A tryptophan sits on a helix of this MarR family transcriptional regulator from Marinilactibacillus, in a site that combines hydrophobic side chains with charged ones. Here a 70-residue minibinder is varied against that site. All structures are computed, and every outcome reflects a prediction about the interface rather than a measurement of affinity.

Target sequence: MDPRGTIGFELRELSILLIRYIEKEKAINNLEDIQSLQAWTLGYLYKNQHKTIFQKDIEREFSIRKSTTSNLVKRMKKNGFIEEKKGTQSDKRLKQLVLTEKAIAQIQAFKPYVHRLEEKITENINPQEIEQFKETLAKIKANLSC

Starting binder: SEERREARRYVEREAREFRRRGEPDQADVLIEIFEDMVASGSPLLNLESMQFIAPALVLRFYLGFLGLYQ

Here is the predicted structure of the unmutated complex.
Amino acid sequence: MDPRGTIGFELRELSILLIRYIEKEKAINNLEDIQSLQAWTLGYLYKNQHKTIFQKDIEREFSIRKSTTSNLVKRMKKNGFIEEKKGTQSDKRLKQLVLTEKAIAQIQAFKPYVHRLEEKITENINPQEIEQFKETLAKIKANLSC
Amino acid sequence: SEERREARRYVEREAREFRRRGEPDQADVLIEIFEDMVASGSPLLNLESMQFIAPALVLRFYLGFLGLYQ
């Protein structure tokens, strides 16, 4: 059976194309010094600023080991992107991860590139078709999550 | 097997390249994924699967940016 007509094959091909495009854009726009997993973590913390976020929340969200997450947090602190705050009086062992002003500035600097990438992906496609595609993708992800 | 050895060489090369480019956290995650697959006896321990997984870590960067987009 020829797999090239399957959804799995198309997802693989799209992923390869997207990766190549992102790498090209990073080189052209001097984004090569942005550490990828740190950028992802910045986005996560930024979206969840209304919550108290601890290291274990990152471990769970990204499905990565405690040791890997500890190294990530250590490097982000060294880079000046996050700080740790002591927990509440009832549990001072837990340390809240909080974005710095430097991190907020870096996030704002990234936004134009995210917009440009999304514009390229959706170029000349009807917005209604894009919304339907996203809904279908959500269903496929739900099927694969169980 | 030869497939597993080939996959390991690829993973180790890509992890070194990640570190060289200033991506030690991505290198750590790639090694972690490979180690978990070895421990579980995954049937995906082959070069072709690793050649998909390693570049897919770049997509995490893109997904992080989408989380910033409102």
């Amino acid at each position: 059976m020829d797999p090239r007509g399957t959804i799995g094959f198309e997802l693989r091909e799209l992923s390869i194309l997207l990766i190549r495009y992102i790498e090209k854009e990073k080189a052209i726009n001097n984004l090569e010094d942005i550490q990828s997993l740190q950028a992802w973590t910045l986005g996560y913390l930024y979206k969840n600023q209304h919550k108290t976020i601890f290291q274990k929340d990152i471990e769970r969200e990204f499905s990565i080991r405690k040791s890997t997450t500890s190294n990530l947090v250590k490097r982000m602190k060294k880079n000046g992107f996050i700080e740790e705050k002591k927990g509440t009086q009832s549990d001072k062992r837990l340390k809240q991860l909080v974005l710095t002003e430097k991190a907020i500035a870096q996030i704002q600097a990234f936004k134009p590139y995210v917009h440009r990438l999304e514009e390229k992906i959706t170029e000349n496609i009807n917005p209604q078709e894009i919304e339907q595609f996203k809904e279908t993708l959500a269903k496929i992800k739900a099927n694969l999550s169980c | 097997s030869e497939e597993r050895r080939e996959a390991r060489r690829y993973v180790e090369r890509e992890a070194r390249e990640f570190r060289r480019r200033g991506e030690p956290d991505q290198a750590d995650v790639l090694i972690e994924i490979f180690e978990d697959m070895v421990a579980s006896g995954s049937p995906l321990l082959n070069l072709e699967s690793m050649q998909f997984i390693a570049p897919a870590l770049v997509l995490r960067f893109y997904l992080g940016f989408l989380g910033l987009y409102q």

The binder's second helix faces target Arg65 and Arg75, while its third runs past target Trp40. Each variant is made from, and compared with, the best design so far, called the reference. Replacements always belong to the binder.

Problem: Phe61, on the third helix, rests against target Ser36. What does Phe61Trp do?

Solution: The variant ranks about level, and the reference stays. The larger ring also reaches target Lys26, Leu31 and Ala39, but these contacts bring no evident benefit.

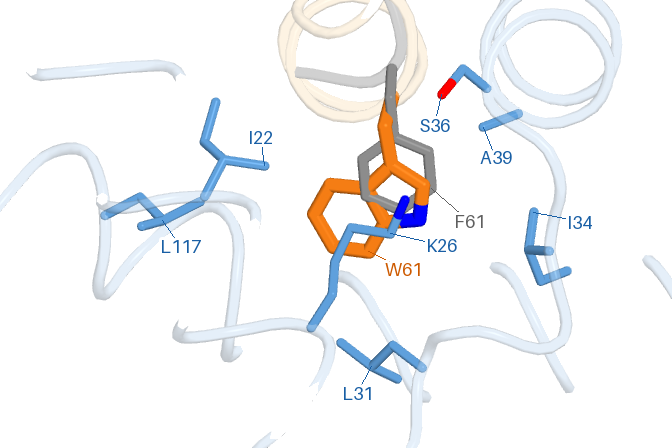
Phe61Trp, with the old side chain gray, the new one orange, and target residues including Lys26, Leu31 and Ser36 blue. Each close-up shows one of several predicted models, with close polar atoms joined by dashes; the text follows the consensus of the predictions, so the two can differ.

Problem: Asp25, on the second helix, forms a salt bridge with target Arg75, hydrogen-bonds to Gln38 and touches Leu37 and Leu72. Binder Gln70 has no consistent partner. How does Asp25Gly/Gln70Asn fare?

Solution: It ranks far worse, with no reliable placement on the target. Losing the carboxylate is the likelier cause, and glycine may also loosen the helix, though neither replacement is tested alone.

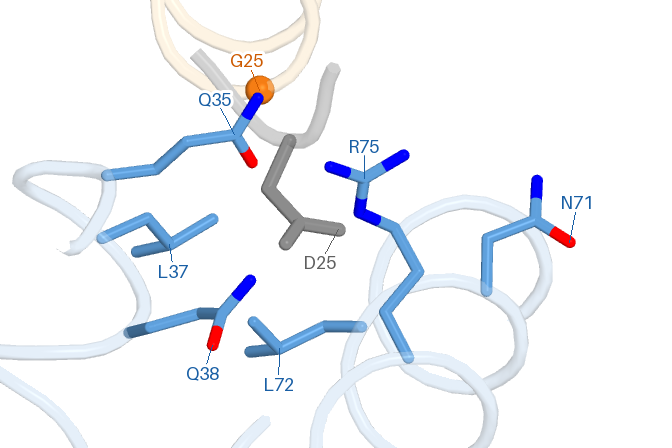
Asp25Gly with target Leu37, Gln38, Leu72 and Arg75.

Problem: Further along that helix, Glu32 lies against target Ile64 and Arg65, hydrogen-bonding to the Arg65 backbone and to Thr68. What follows from Glu32Tyr?

Solution: The modelled interface deteriorates sharply, leaving the binder's position uncertain. A phenol probably cannot reproduce the hydrogen bonds of a compact carboxylate.

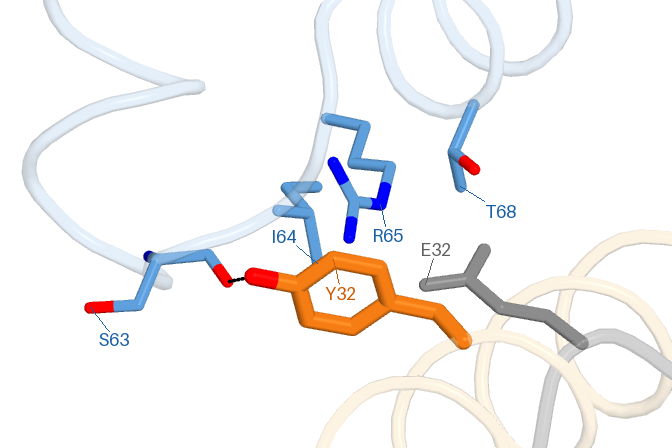
Glu32Tyr beside target Ile64, Arg65 and Thr68.

Problem: Back at binder Phe61 and its contact with target Ser36, what does Phe61Ala do?

Solution: It ranks better and becomes the reference. Alanine touches target Ser36, Leu37 and Trp40, while binder Phe65 gains target Trp40 and Gly43, and binder Leu68 gains target Tyr44. Removing bulk seems to let the third helix settle more snugly.

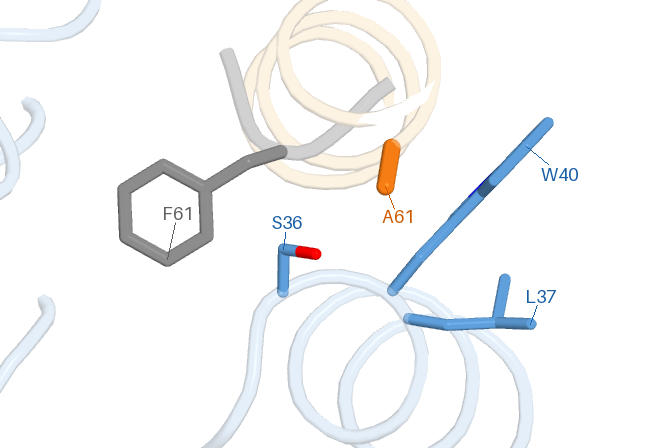
Phe61Ala with target Ser36, Leu37 and Trp40, the old binder overlaid on the new pose.

Problem: Binder Glu32 still hydrogen-bonds to target Arg65 and Thr68. What about Glu32Trp?

Solution: This variant ranks far worse and yields no trustworthy pose. As with tyrosine, an aromatic ring appears a poor substitute for the acid.

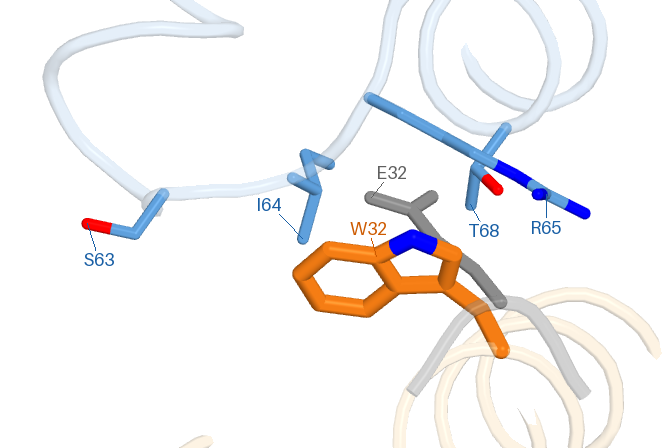
Glu32Trp beside target Ile64, Arg65 and Thr68.

Problem: On the third helix, Leu59 touches target Ser15, Leu18 and Ile19, and Ala61 meets target Ser36, Leu37 and Trp40. How does Leu59Ala/Ala61Met compare?

Solution: The modelled interface deteriorates. Ala59 no longer reaches target Leu18, Met61 loses target Ser36, and binder Tyr62 parts from target Lys26. Renewed bulk at 61 may be responsible, but the two effects are not separated.

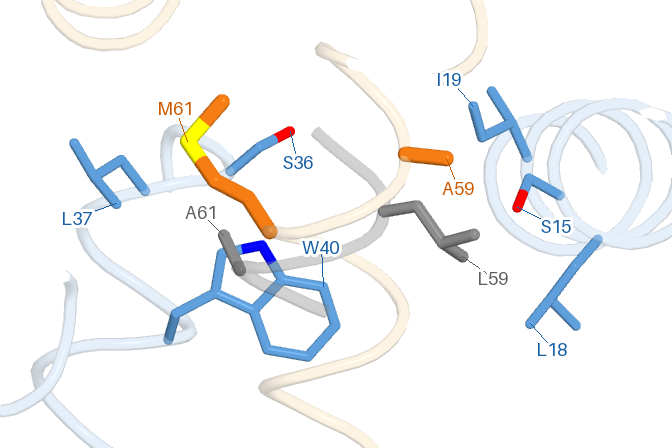
Leu59Ala/Ala61Met with target Ser15, Leu18, Ile19, Leu37 and Trp40.

Problem: In the same helix, Gln51 makes no lasting contact, while Leu66 leans on target Val114 and Leu117. What comes of Gln51Arg/Leu66Ala?

Solution: The ranking hardly moves, and neither replacement is kept. Arg51 finds no partner and Ala66 only grazes target Val114, suggesting that this leucine's packing is dispensable.

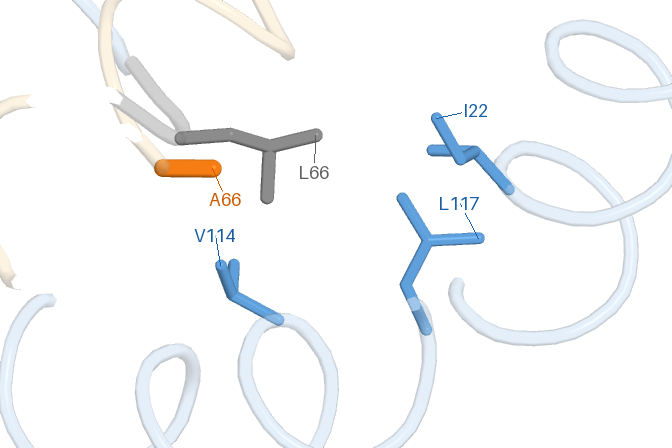
Leu66Ala with target Ile22, Val114 and Leu117.

Problem: Near the binder's end, Leu68 covers target Gly43, Tyr44 and Lys47. What does Leu68Glu change?

Solution: It ranks about the same, so leucine stays. Glutamate still touches target Gly43 and Tyr44, and its closeness to the like-charged target Glu61 carries no clear net cost.

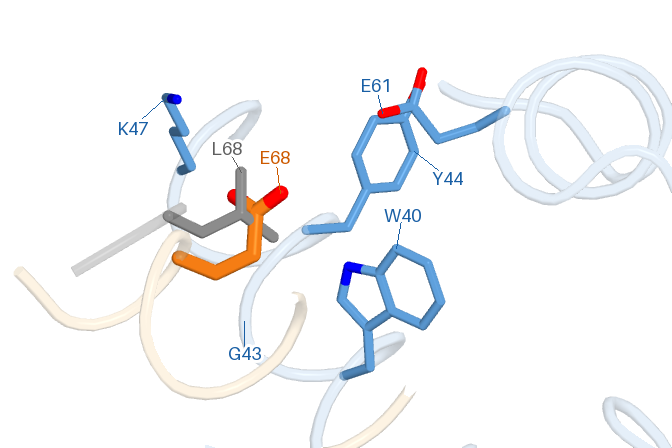
Leu68Glu with target Gly43, Tyr44, Lys47 and Glu61.

Problem: Binder Asp25 pairs with target Arg75 and Gln38, Leu59 lies by target Ile19, and Leu68 by target Tyr44. Where does Asp25Asn/Leu59Phe/Leu68Phe land?

Solution: It ranks far worse, and the complex cannot be modelled with confidence. Both variants lacking the charge at 25 share this fate, which implicates the salt bridge, although either phenylalanine could contribute.

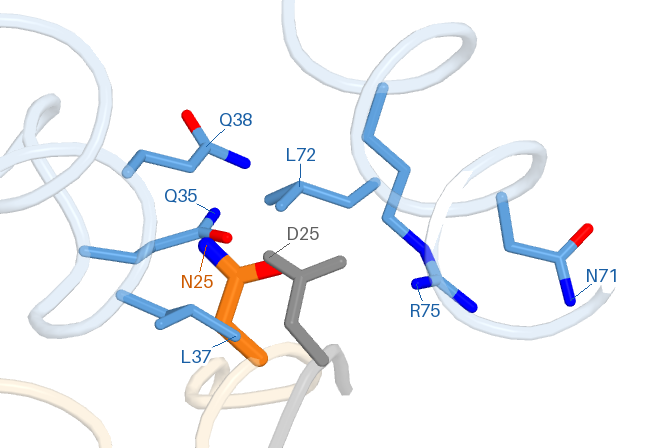
Asp25Asn, overlaid on the earlier design's pose, with target Gln38, Leu72 and Arg75.

Problem: Binder Phe65 spans target Ala39, Trp40, Gly43, Phe110 and Val114. Binder Leu68 touches target Gly43, Tyr44 and Lys47, and binder Gln51 remains unpaired. What happens with Gln51Arg/Phe65Ala/Leu68Tyr?

Solution: The modelled interface improves, and all three replacements enter the reference. Tyr68 keeps leucine's partners, adds target Trp40 and hydrogen-bonds to target Glu61. Ala65 retains target Ala39 and Trp40, while binder Tyr69 picks up target Phe110. Since Arg51 has no steady partner, the gain plausibly comes from 65, 68 or both.

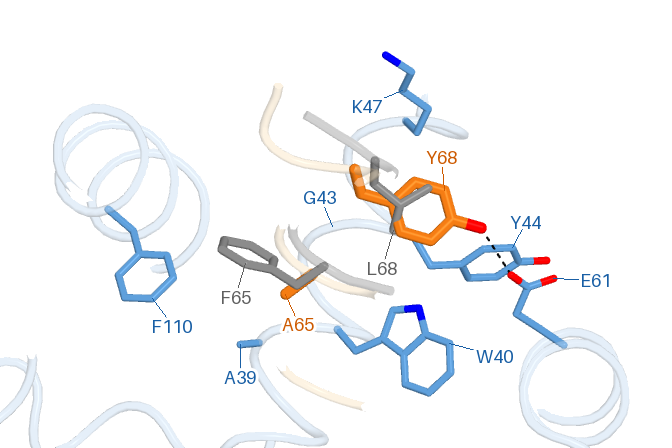
Phe65Ala/Leu68Tyr with target Ala39, Trp40, Tyr44, Glu61 and Phe110.

Problem: Binder Tyr62 touches target Ile22 and Ser36 and hydrogen-bonds to target Glu23 and Lys26. Binder Tyr68 links target Trp40 and Glu61. How does Tyr62Glu/Tyr68Glu do?

Solution: It ranks worse. Glu62 and Glu68 form salt bridges with target Lys26 and Lys47, respectively, but Glu68 loses target Trp40 and brings negative charge near target Glu61. The new ion pairs apparently do not repay the loss of the tyrosines.

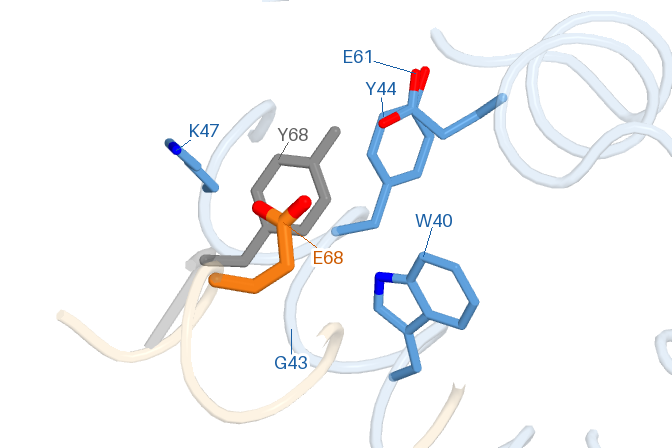
Tyr68Glu with target Trp40, Tyr44, Lys47 and Glu61.

Problem: The binder's own Glu23, in a loop, touches target Gln35 and hydrogen-bonds to the side chain and backbone of target Ser36. Binder Ala61 sits on target Ser36 and Leu37. What does Glu23Ala/Ala61Leu bring?

Solution: The modelled interface deteriorates greatly. Ala23 merely brushes target Gln35, and Leu61 trades target Ser36 for Trp40. Both positions let go of that serine, so either could be to blame.

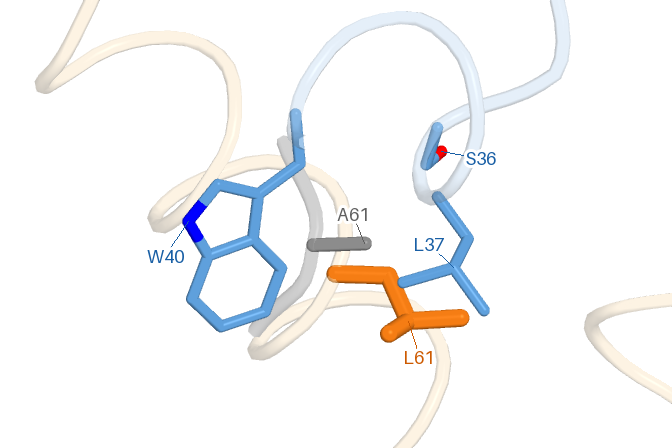
Ala61Leu with target Ser36, Leu37 and Trp40.

Problem: Asp28, on the second helix, also forms a salt bridge with target Arg75. What is the effect of Asp28Thr?

Solution: The variant ranks far worse. Thr28 touches target Thr68 instead, and binder Asp25 loses target Leu37 and Gln38. The salt bridge may help hold its neighbours in register.

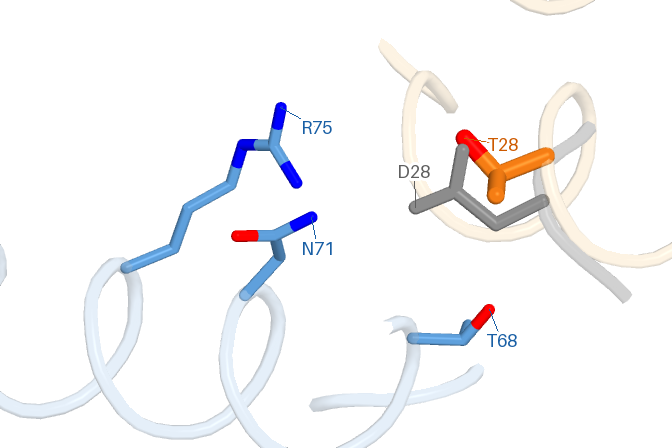
Asp28Thr with target Thr68, Asn71 and Arg75.

Problem: Next door, binder Val29 makes only glancing contact with target Leu37, Ile64 and Thr68. How does Val29Arg turn out?

Solution: The modelled interface deteriorates steeply. Arg29 packs against target Ile64, which does not explain the drop. A long, positive side chain may simply fit badly in this partly hydrophobic spot.

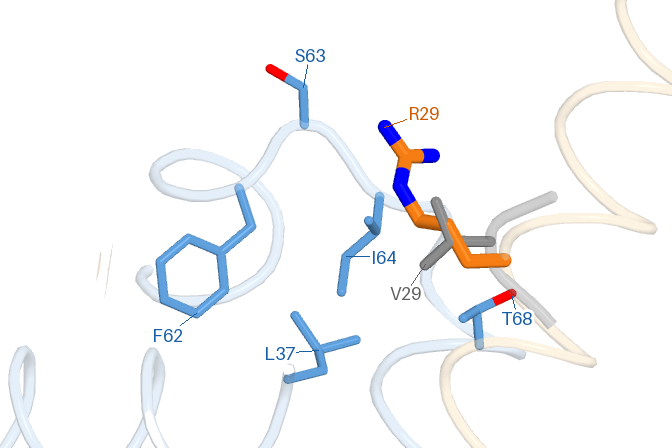
Val29Arg with target Leu37, Ile64 and Thr68.

Problem: Binder Val29 skims target Ile64 and Thr68, beside the hydrogen bonds from Glu32 to target Arg65 and Thr68. What about Val29Phe/Glu32Lys?

Solution: It ranks far worse, with no dependable docking arrangement. Lysine cannot accept those hydrogen bonds and would likely repel target Arg65, while the ring at 29 may add crowding.

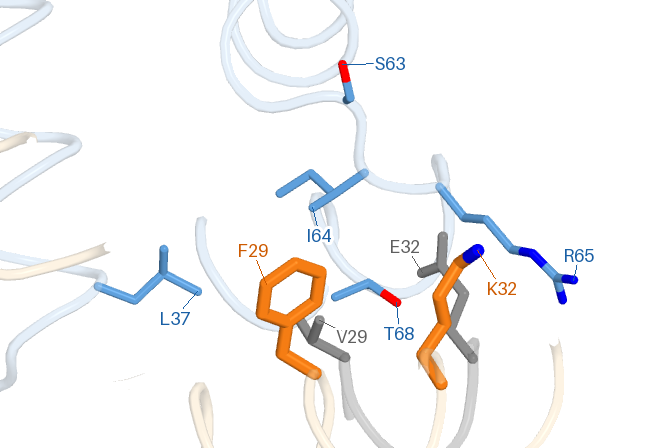
Val29Phe/Glu32Lys with target Leu37, Ile64, Arg65 and Thr68.

Problem: Binder Leu59 now touches target Ser15 and Ile19. Binder Tyr69 hydrogen-bonds to the backbone of target Ala39 and lies among Gly43, Ile107, Phe110 and Val114. What does Leu59Ala/Tyr69Leu do?

Solution: The pair ranks better and is carried forward. Leu69 gives up the hydrogen bond but keeps the packing and adds target Tyr46, while Ala59 retains target Ile19. Binder Tyr62 loses its bonds to target Glu23 and Lys26 and gains one to the backbone of target Ile34. Leucine plausibly suits the hydrophobic pocket, though neither replacement is isolated.

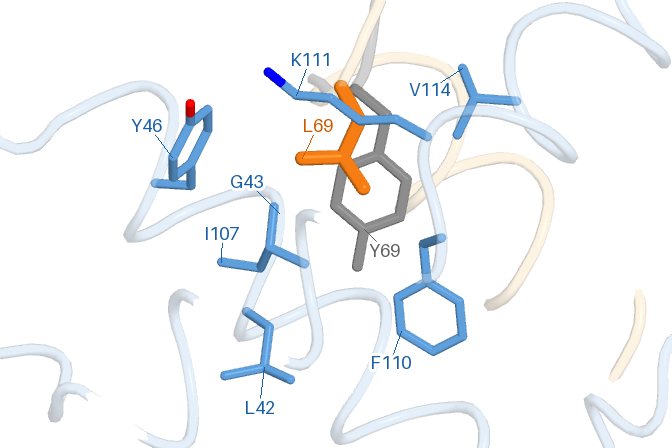
Tyr69Leu with target Gly43, Tyr46, Ile107, Phe110 and Val114.

Problem: Binder Pro24 touches target Arg75, and Ala61 meets target Ser36 and Trp40. Binder Tyr62 contacts target Ile22, Lys26, Ser36 and Ala39, and hydrogen-bonds to the target backbone at Leu31 and Ile34. How does Pro24Leu/Ala61Gln/Tyr62Ile compare?

Solution: It ranks far worse. Leu24 keeps target Arg75 and Gln61 adds target Leu37, but Ile62 holds only target Ile22. Losing the tyrosine's network is a likely cause, perhaps compounded by bulk at 61.

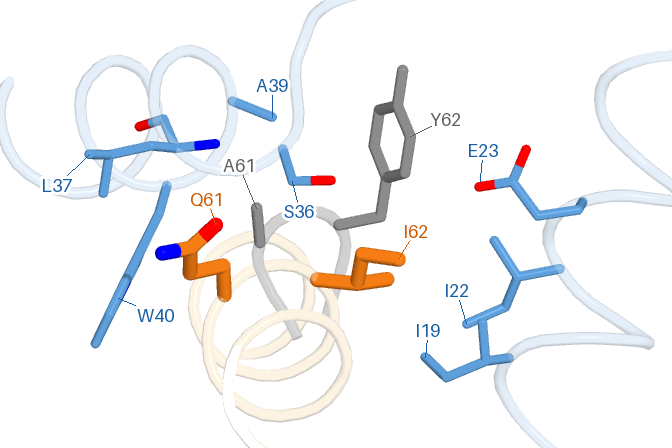
Ala61Gln/Tyr62Ile with target Ile22, Ser36, Leu37 and Trp40.

The best design overall is Gln51Arg/Leu59Ala/Phe61Ala/Phe65Ala/Leu68Tyr/Tyr69Leu. It ranks far better than the start and has a confidently predicted interface.

Final sequence: SEERREARRYVEREAREFRRRGEPDQADVLIEIFEDMVASGSPLLNLESMRFIAPALVARAYLGALGYLQ

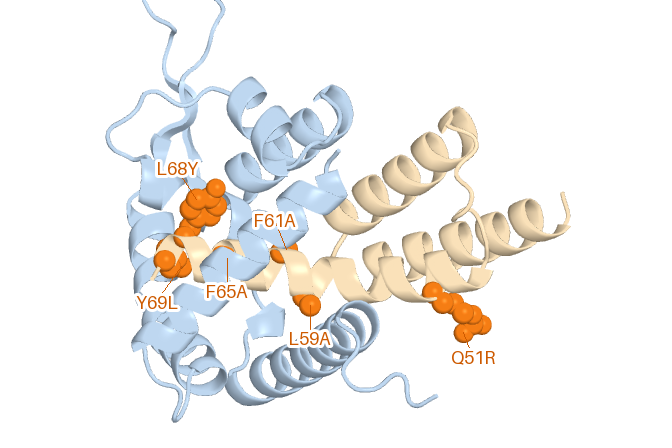
The whole final complex, with the target pale blue, the binder pale orange, and side chains that differ from the start as orange spheres.

The predictions favor a binder with an acidic second helix: Asp25 and Asp28 facing target Arg75, and Glu32 bonding to target Arg65 and Thr68. Binder Glu35 and Asp36 also pair with target Arg65, though they go untested, and binder Glu23 appears worth keeping against target Ser36.

On the third helix, they favor alanine at 61, the only gain traced to a single replacement. Combined replacements support tyrosines at 62 and 68, which both pack and hydrogen-bond, and leucine at 69, with alanine accommodated at 59 and 65. They disfavor removing the acids at 25, 28 and 32, enlarging 29 or 61, and exchanging both tyrosines for glutamates, even when new salt bridges result.